The target is a DUF1934 domain-containing protein from Bacillota: MRKEVLVTVRGTQTNDFGEQDTIELVTMGSYYLKNSSYYIVYNETELSGMEGTVTSVKAEADKVTVNRMGTSEMKHVFEEGVPDEGSYVTPFGQLFTSVFPRKVEVDLTDVGGSINLEYELALDRQRIGYNELCITVKEV

The starting binder is a 116-residue nanobody: QLQLVESGGGLVQAGGSLRLSCTASGSYLLMGWFRQGPGKEREFVAYIISGKSTKYYADSVKGRFTISRDNAKNTLYLQMNSLKSEDTAVYYCAANEYPYISGTVWGKGTRVTVSS

Computed backbone of the complex, before any changes:
């Protein structure tokens, strides 16, 4: 059964100069269990810069898949110690992405909870920095 | 969230120079310039990746345009030299903040007109 939930997405990026910045987005979404995986589904807005995109987060016990569909398309799999390679399509061009997940914690139940990801990011083989992504789900 | 404010556009004679500025309200991953000439599609001009020295240019502007930044002011510059009539366009600053959280933020643009 799909539940209406409050989805909080908080990201922190630390660059190679030690400069840190945090962004937090709060939206309404759908939350459900399917085939032993939790799904968090929400529409992106102008505030995120991805209006017209639907984001689906599939959470398994130790693996998280973030999939964006629509006007912005991207898919990455986060599993501790398993590099994931893909492309990052921007107006500047398509860049090669490398994600090195260091922490994948899933603490979800039928009533909500959180996902905590930590990963290193590289673009076109250039290390960008260390990223933290926290997704929180709360029943309304 | 991130806001971008461009300045420095204007009217300049062919062969002249002009410097555009774009000030960002926060951190970014990628930041650069696009332009849209009359009746044309928006096209890439130049960009940088935050914290890296590598600079990227469209072939049409290489050797004439230089992108640079002032970290203290969080400001990106585009120095445009040897300007041609085909450089006439609205120049847009654009930035990407966090690839898995946010997309692309665009400035409102600054008009550059190159007269012959």
């Amino acid at each position: 059964m799909r539940k209406e939930v409050l989805v909080t997405v908080r990201g922190t990026q630390t660059n190679d100069f030690g400069e840190q910045d945090t962004i937090e987005l709060v939206t309404m979404g759908s939350y459900y269990l399917k085939n032993s995986s939790y799904y968090i589904v929400y529409n992106e807005t102008e505030l995120s810069g991805m209006e017209g995109t639907v984001t689906s987060v599939k959470a398994e016990a130790d693996k998280v898949t973030v999939n964006r569909m629509g006007t912005s398309e991207m898919k990455h799999v986060f599993e501790e110690g398993v590099p994931d390679e893909g492309s990052y399509v921007t107006p500047f061009g398509q860049l090669f992405t490398s994600v090195f997940p260091r922490k994948v914690e899933v603490d979800l139940t039928d009533v909500g909870g959180s996902i905590n990801l930590e990963y290193e990011l590289a673009l076109d083989r250039q290390r960008i920095g260390y990223n933290e992504l926290c997704i929180t789900v709360k029943e309304v | 969230q991130l806001q971008l404010v461009e300045s420095g556009g204007g009217l300049v004679q062919a062969g002249g120079s002009l410097r555009l500025s774009c000030t960002a309200s926060g951190s970014y991953l990628l930041m650069g310039w696009f332009r849209q000439g009359p009746g044309k599609e928006r096209e890439f001009v130049a960009y940088i990746i935050s914290g890296k020295s590598t600079k990227y240019y469209a072939d049409s502007v290489k050797g004439r345009f230089t992108i640079s930044r002032d970290n203290a002011k969080n400001t990106l510059y585009l120095q445009m030299n040897s300007l041609k009539s085909e450089d006439t366009a609205v120049y847009y600053c654009a930035a990407n903040e966090y690839p898995y959280i946010s997309g692309t933020v665009w400035g409102k643009g600054t008009r550059v007109t190159v007269s012959s």

The site is mostly strands. Binder Y100 lies in a pocket lined by target M74, H76, V99 and Y119, binder I101 rests beside target I23 and L25, and several binder aromatics gather around the target's P91–F92 loop. Numbering is sequential along each chain, not by an antibody scheme.

All structures and outcomes here are computed, not measured. Each mutant is made from, and compared with, the best binder so far, called the reference.

## Position 101

The binder bearing I to V at position 101 is predicted to perform like the reference. Valine keeps target I23 and L25 and trades G11 and L133 for V9, apparently an even exchange. Isoleucine stays.

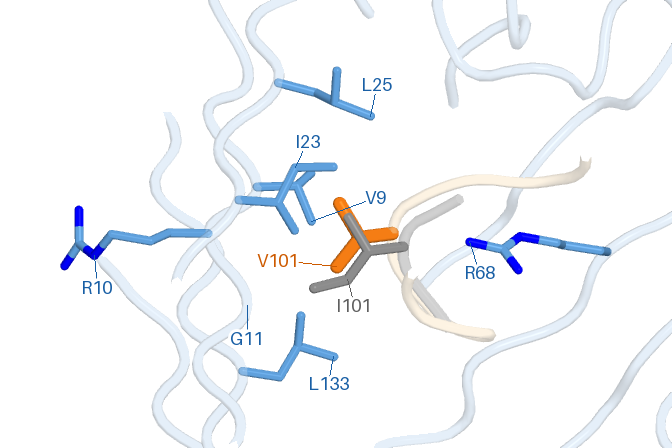
I to V at position 101 near target I23 and L25, with the old side chain gray, the new orange and target residues blue. These views use one predicted model apiece and draw its polar contacts as dashes; the discussion ignores those that don't recur across predictions.

## Positions 26 and 95

Given G to N at position 26 and A to K at position 95, the binder is expected to bind no differently. Before and after, these positions only graze target D21 and F92, respectively. Neither mutation is kept.

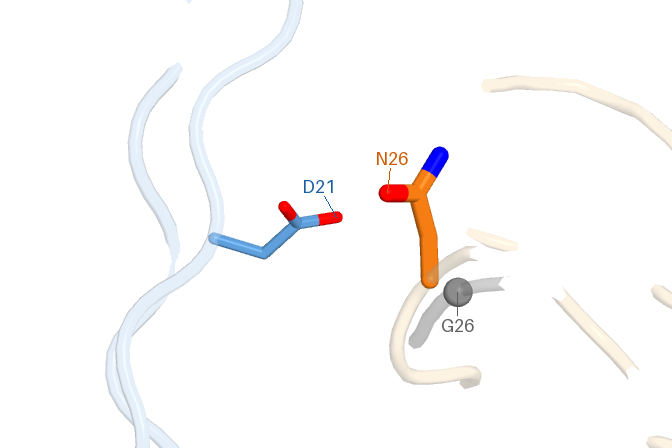
G to N at position 26, beside target D21.

## Positions 27 and 97

With S to K at position 27 and E to T at position 97, predicted affinity seems unchanged. Lysine exchanges hydrogen bonds to target D21 for a salt bridge to E19, while position 97 loses only marginal contacts. The reference stands.

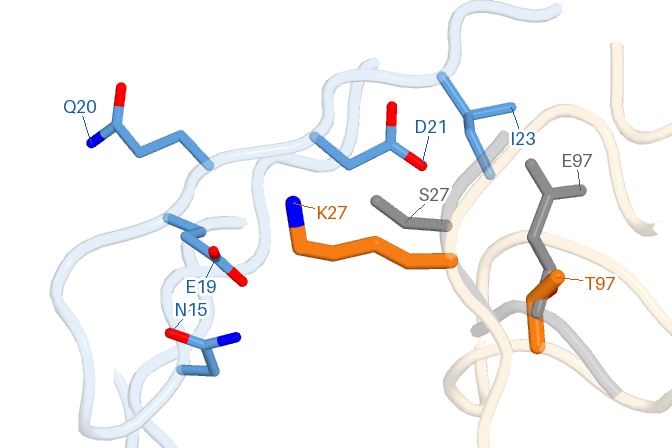
S to K at position 27 and E to T at position 97, near target E19, D21 and I23.

## Positions 32 and 100

The binder with G to F at position 32 and Y to R at position 100 is predicted to fall far below the reference. No reliable complex emerges. Arginine may be a poor fit for tyrosine's largely hydrophobic pocket, or phenylalanine may crowd target F92.

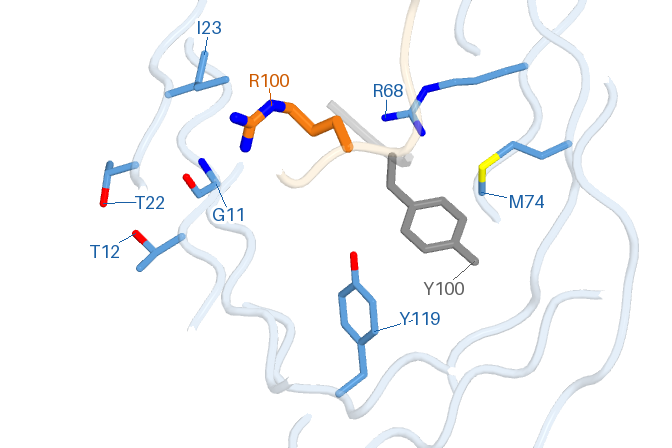
Y to R at position 100, with target R68, M74 and Y119.

## Positions 52 and 100

The mutant bearing K to V at position 52 and Y to G at position 100 is expected to underperform badly. Its placement is uncertain, but it sacrifices both the charge that paired with target D16 and the ring that filled the pocket.

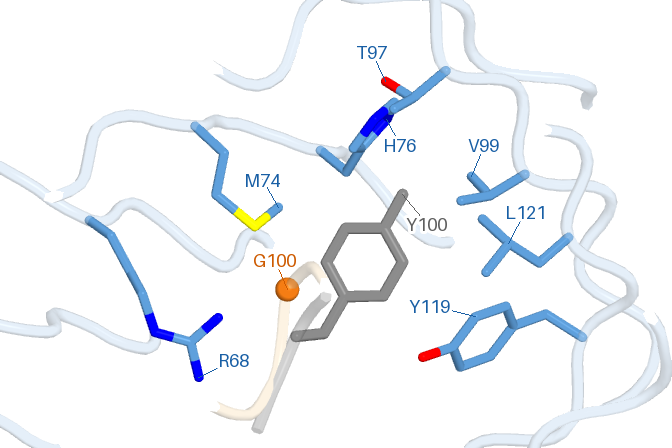
Y to G at position 100, with target M74, H76 and Y119.

## Positions 52 and 94

If given K to W at position 52 and A to L at position 94, the binder is predicted to bind far worse. There is no dependable model to interpret. Losing the salt bridge to target D16 could matter, as could added bulk beside target F92.

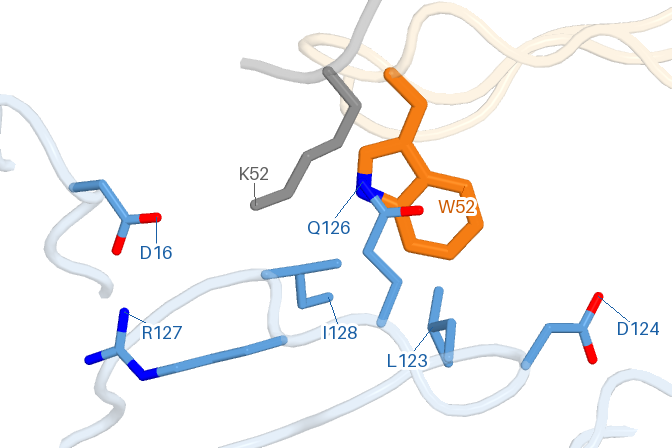
K to W at position 52, with target D16, Q126 and R127.

## Positions 96 and 100

With N to I at position 96 and Y to F at position 100, computed affinity is higher, and both mutations enter the reference. Isoleucine replaces a hydrogen bond to target Y88 with packing against Y88, T90 and F92. Phenylalanine gives up the hydrogen bond to target H76, adds contacts with V66 and F78, and keeps its backbone bond to R68. Both spots seem to suit nonpolar side chains, though the contributions cannot be separated. Binder K52 meanwhile loses its salt bridge.

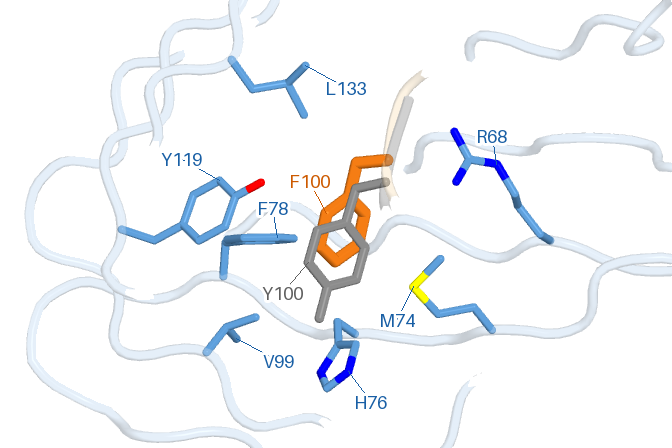
Y to F at position 100, among target M74, H76, F78 and Y119.

## Positions 32 and 102

The binder with G to Y at position 32 and S to Q at position 102 is predicted to trail the reference by far, and cannot be placed reliably. The small originals only brush the target, glycine at F92 and serine around S48, so the replacements may lack room.

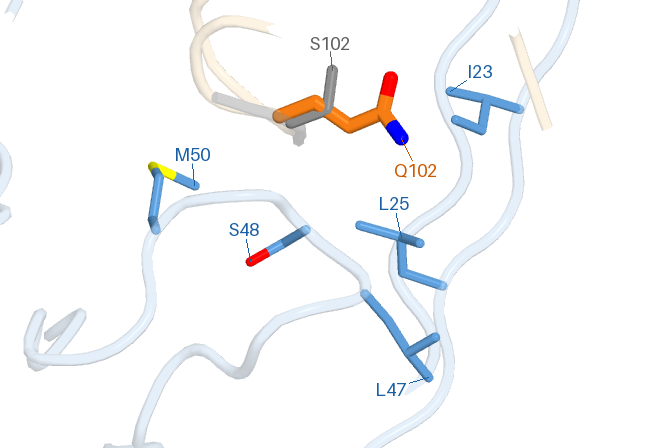
S to Q at position 102, with target I23, S48 and M50.

## Positions 52 and 98

The binder bearing K to S at position 52 and Y to N at position 98 is predicted to outperform the reference, and replaces it. Serine hydrogen-bonds to target Q126, where lysine reached the R127 backbone. Asparagine sheds tyrosine's broad packing, including target G11, I23 and N131, and hydrogen-bonds to Q13. Short polar groups may fit these glutamines better, though either mutation could be responsible.

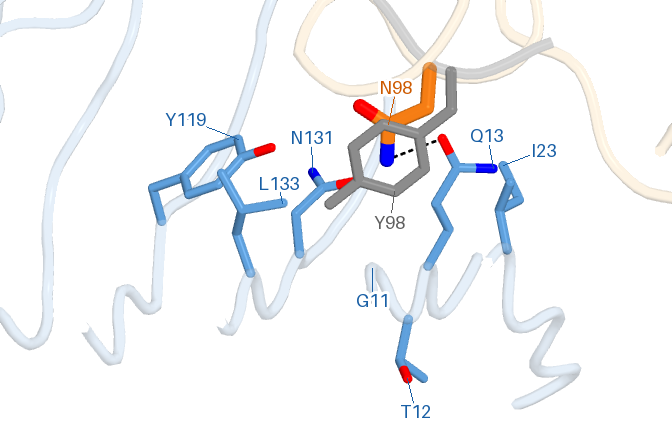
Y to N at position 98, near target Q13, I23 and N131.

## Positions 94 and 101

Given A to I at position 94 and I to M at position 101, the binder is expected to bind worse. Methionine adds target R10 and L25 to its contacts. Position 94 still meets target F92, but binder I96 no longer does, suggesting that extra bulk disturbs neighboring packing.

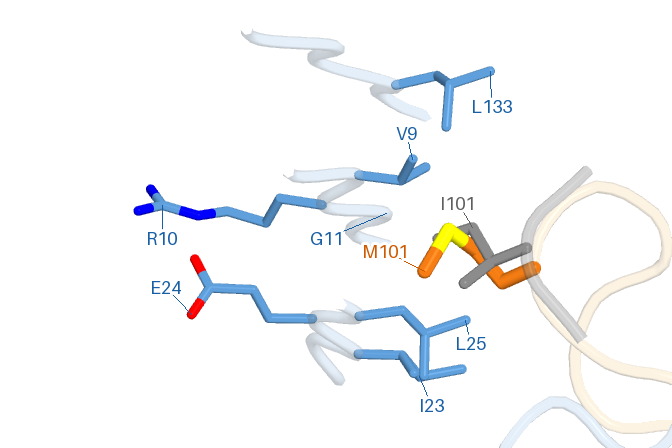
I to M at position 101, near target R10, I23 and L25.

## Positions 32 and 50

With G to F at position 32 and S to G at position 50, modelled affinity is far lower. The new ring lies against target P91 and F92, while binder A94 and I96 both lose F92. Position 50 stays peripheral, so that displacement is the likelier cause.

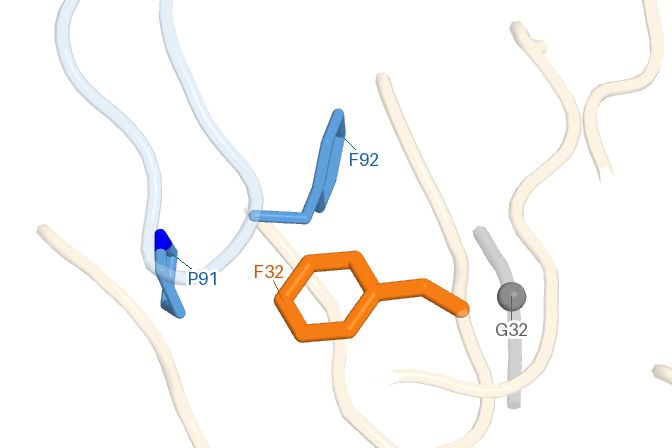
G to F at position 32, beside target P91 and F92.

## Positions 96 and 100 again

The binder with I to L at position 96 and F to E at position 100 is expected to underperform the reference. Leucine loses target Y88. Glutamate hydrogen-bonds to target H76 but loses V66, M74 and V99, and burying its charge is probably costly.

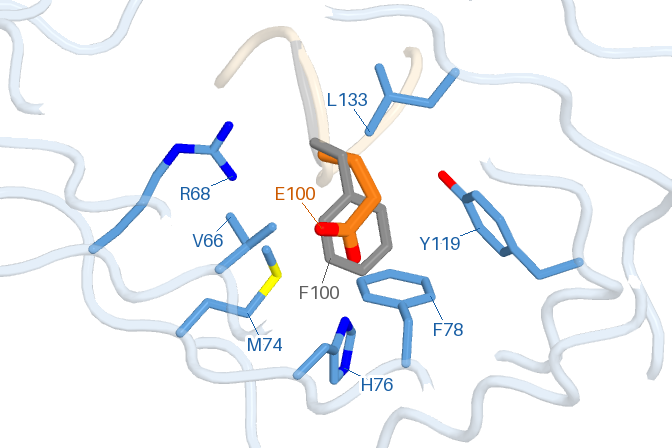
F to E at position 100, among target H76, F78 and Y119.

## Position 101 again

The binder bearing I to V at position 101 is predicted to outperform the reference, and valine is carried forward. It keeps target V9 and I23 while losing G11 and L133, which does not explain the gain. The same mutation was neutral earlier, so its value apparently depends on the intervening changes.

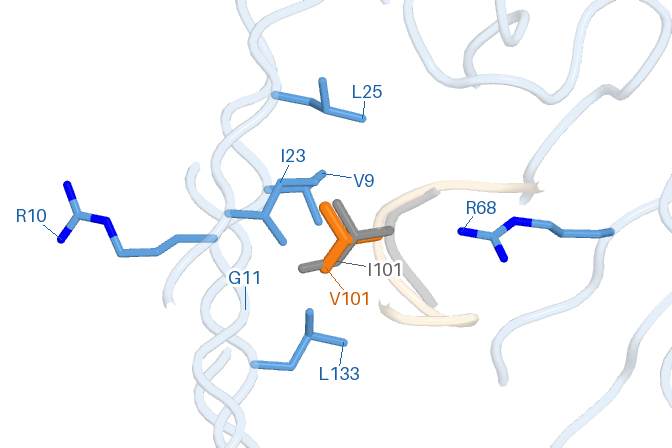
I to V at position 101, near target V9, I23 and L133.

## Position 50

Given S to V at position 50, the binder is expected to bind about as well. Serine only skims target I128, and valine does little more at Q126 and I128. Serine stays.

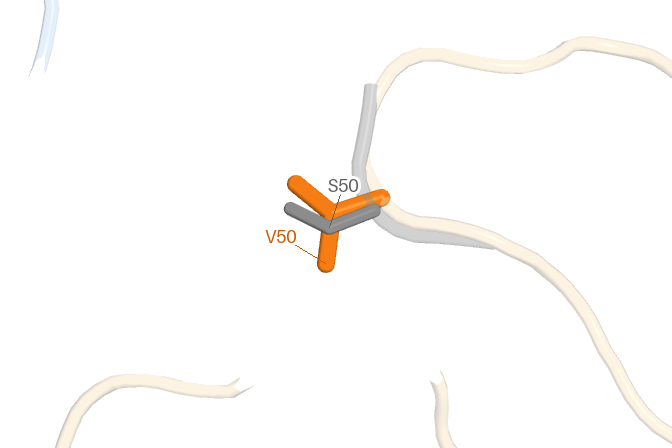
S to V at position 50, with no target residue close enough to draw.

## Positions 98 and 102

With N to H at position 98 and S to W at position 102, predicted affinity is lower. Histidine extends from target Q13 to G11 and I23, and tryptophan settles against target I23, L47 and S48. The added contacts offer no clear reason for the loss.

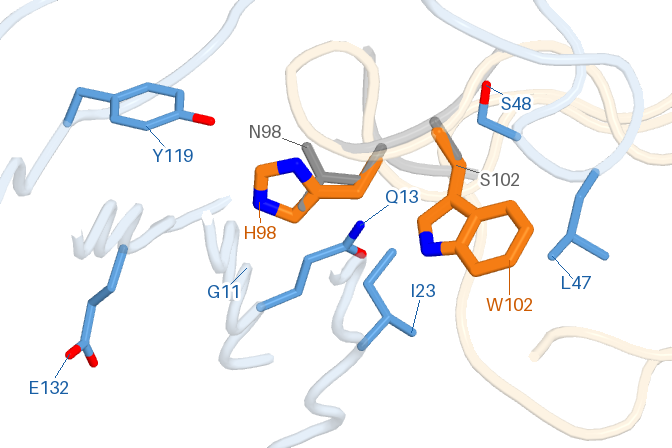
N to H at position 98 and S to W at position 102, near target Q13, I23 and S48.

## Positions 101 and 103

The binder with V to I at position 101 and G to K at position 103 is predicted to fall far short of the reference. Isoleucine reverses an earlier favorable mutation. Lysine reaches the target L47 backbone but loses glycine's backbone-to-backbone hydrogen bond with target S48. Binder E97 and N98 also lose contacts with target Q13, suggesting a shifted loop.

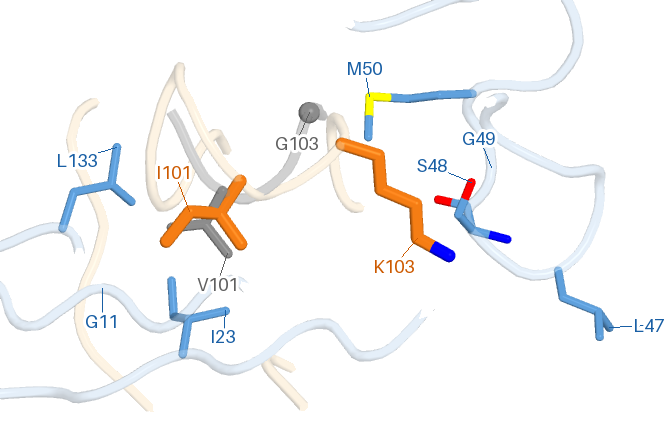
V to I at position 101 and G to K at position 103, near target I23, L47 and S48.

## Position 99

The binder bearing P to A at position 99 is expected to match the reference. Alanine loses packing against target M74, Y88 and L121 but keeps the backbone hydrogen bond to R68, which may be what matters here. Proline stays.

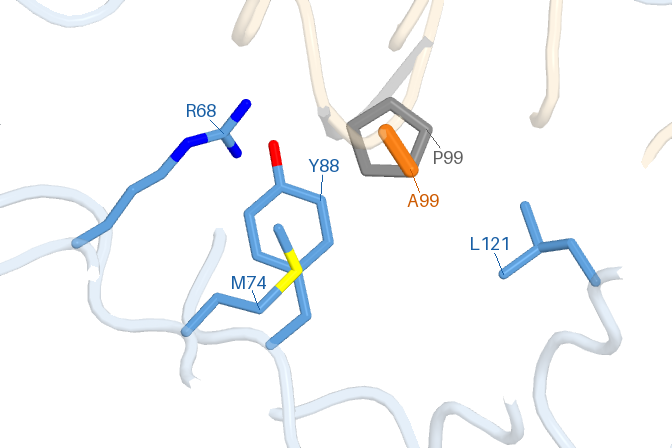
P to A at position 99, near target R68, Y88 and L121.

## Positions 29 and 97

Given L to I at position 29 and E to Q at position 97, the binder is predicted to bind better, and both mutations are kept. Isoleucine holds target L123 and I128 but loses L121. Glutamine preserves the backbone bond to target Q13 and packing against I23. Contacts leave the gain unexplained, though removing a negative charge may help against this acidic target.

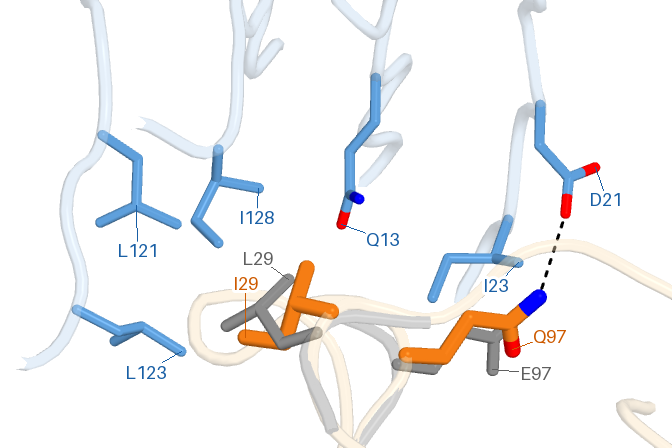
L to I at position 29 and E to Q at position 97, near target Q13, I23, L123 and I128.

## The resulting binder

The best design overall, predicted to be far better than the start, is: QLQLVESGGGLVQAGGSLRLSCTASGSYILMGWFRQGPGKEREFVAYIISGSSTKYYADSVKGRFTISRDNAKNTLYLQMNSLKSEDTAVYYCAAIQNPFVSGTVWGKGTRVTVSS

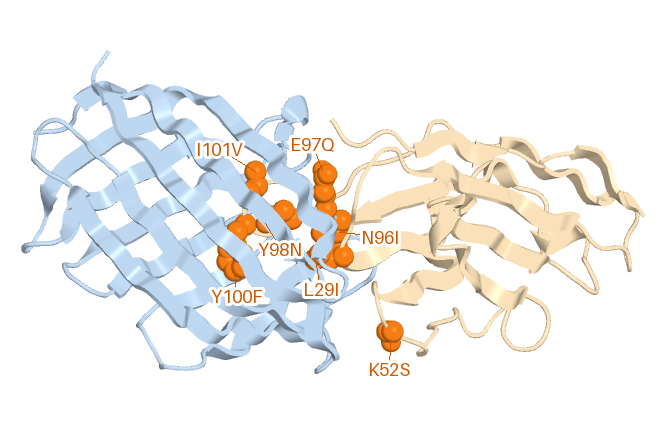
The final complex, target pale blue and binder pale orange, with side chains that differ from the start as orange spheres.

This binder carries I29, S52, I96, Q97, N98, F100 and V101. Only the valine was tested alone.

The predictions favor a hydrophobic center: a nonpolar ring at binder position 100 in the target's M74–F78–Y119 pocket, isoleucine at 96 against target Y88 and F92, and, in this setting, a compact valine at 101. Binder L30, F34, F44, Y47 and W106 enclose the target's P91–F92 loop, though none was varied. Toward the edges, the predictions favor a branched aliphatic residue at binder position 29 and neutral polar ones at 52, 97 and 98, with backbone hydrogen bonds to target R68 and S48 preserved.

Judging from paired mutations, they disfavor charge or glycine at binder position 100, aromatics at 32, and larger side chains at 94, 102 and 103. Extra contact alone does not make a better design here, and the small residues seem to leave their neighbors room to pack.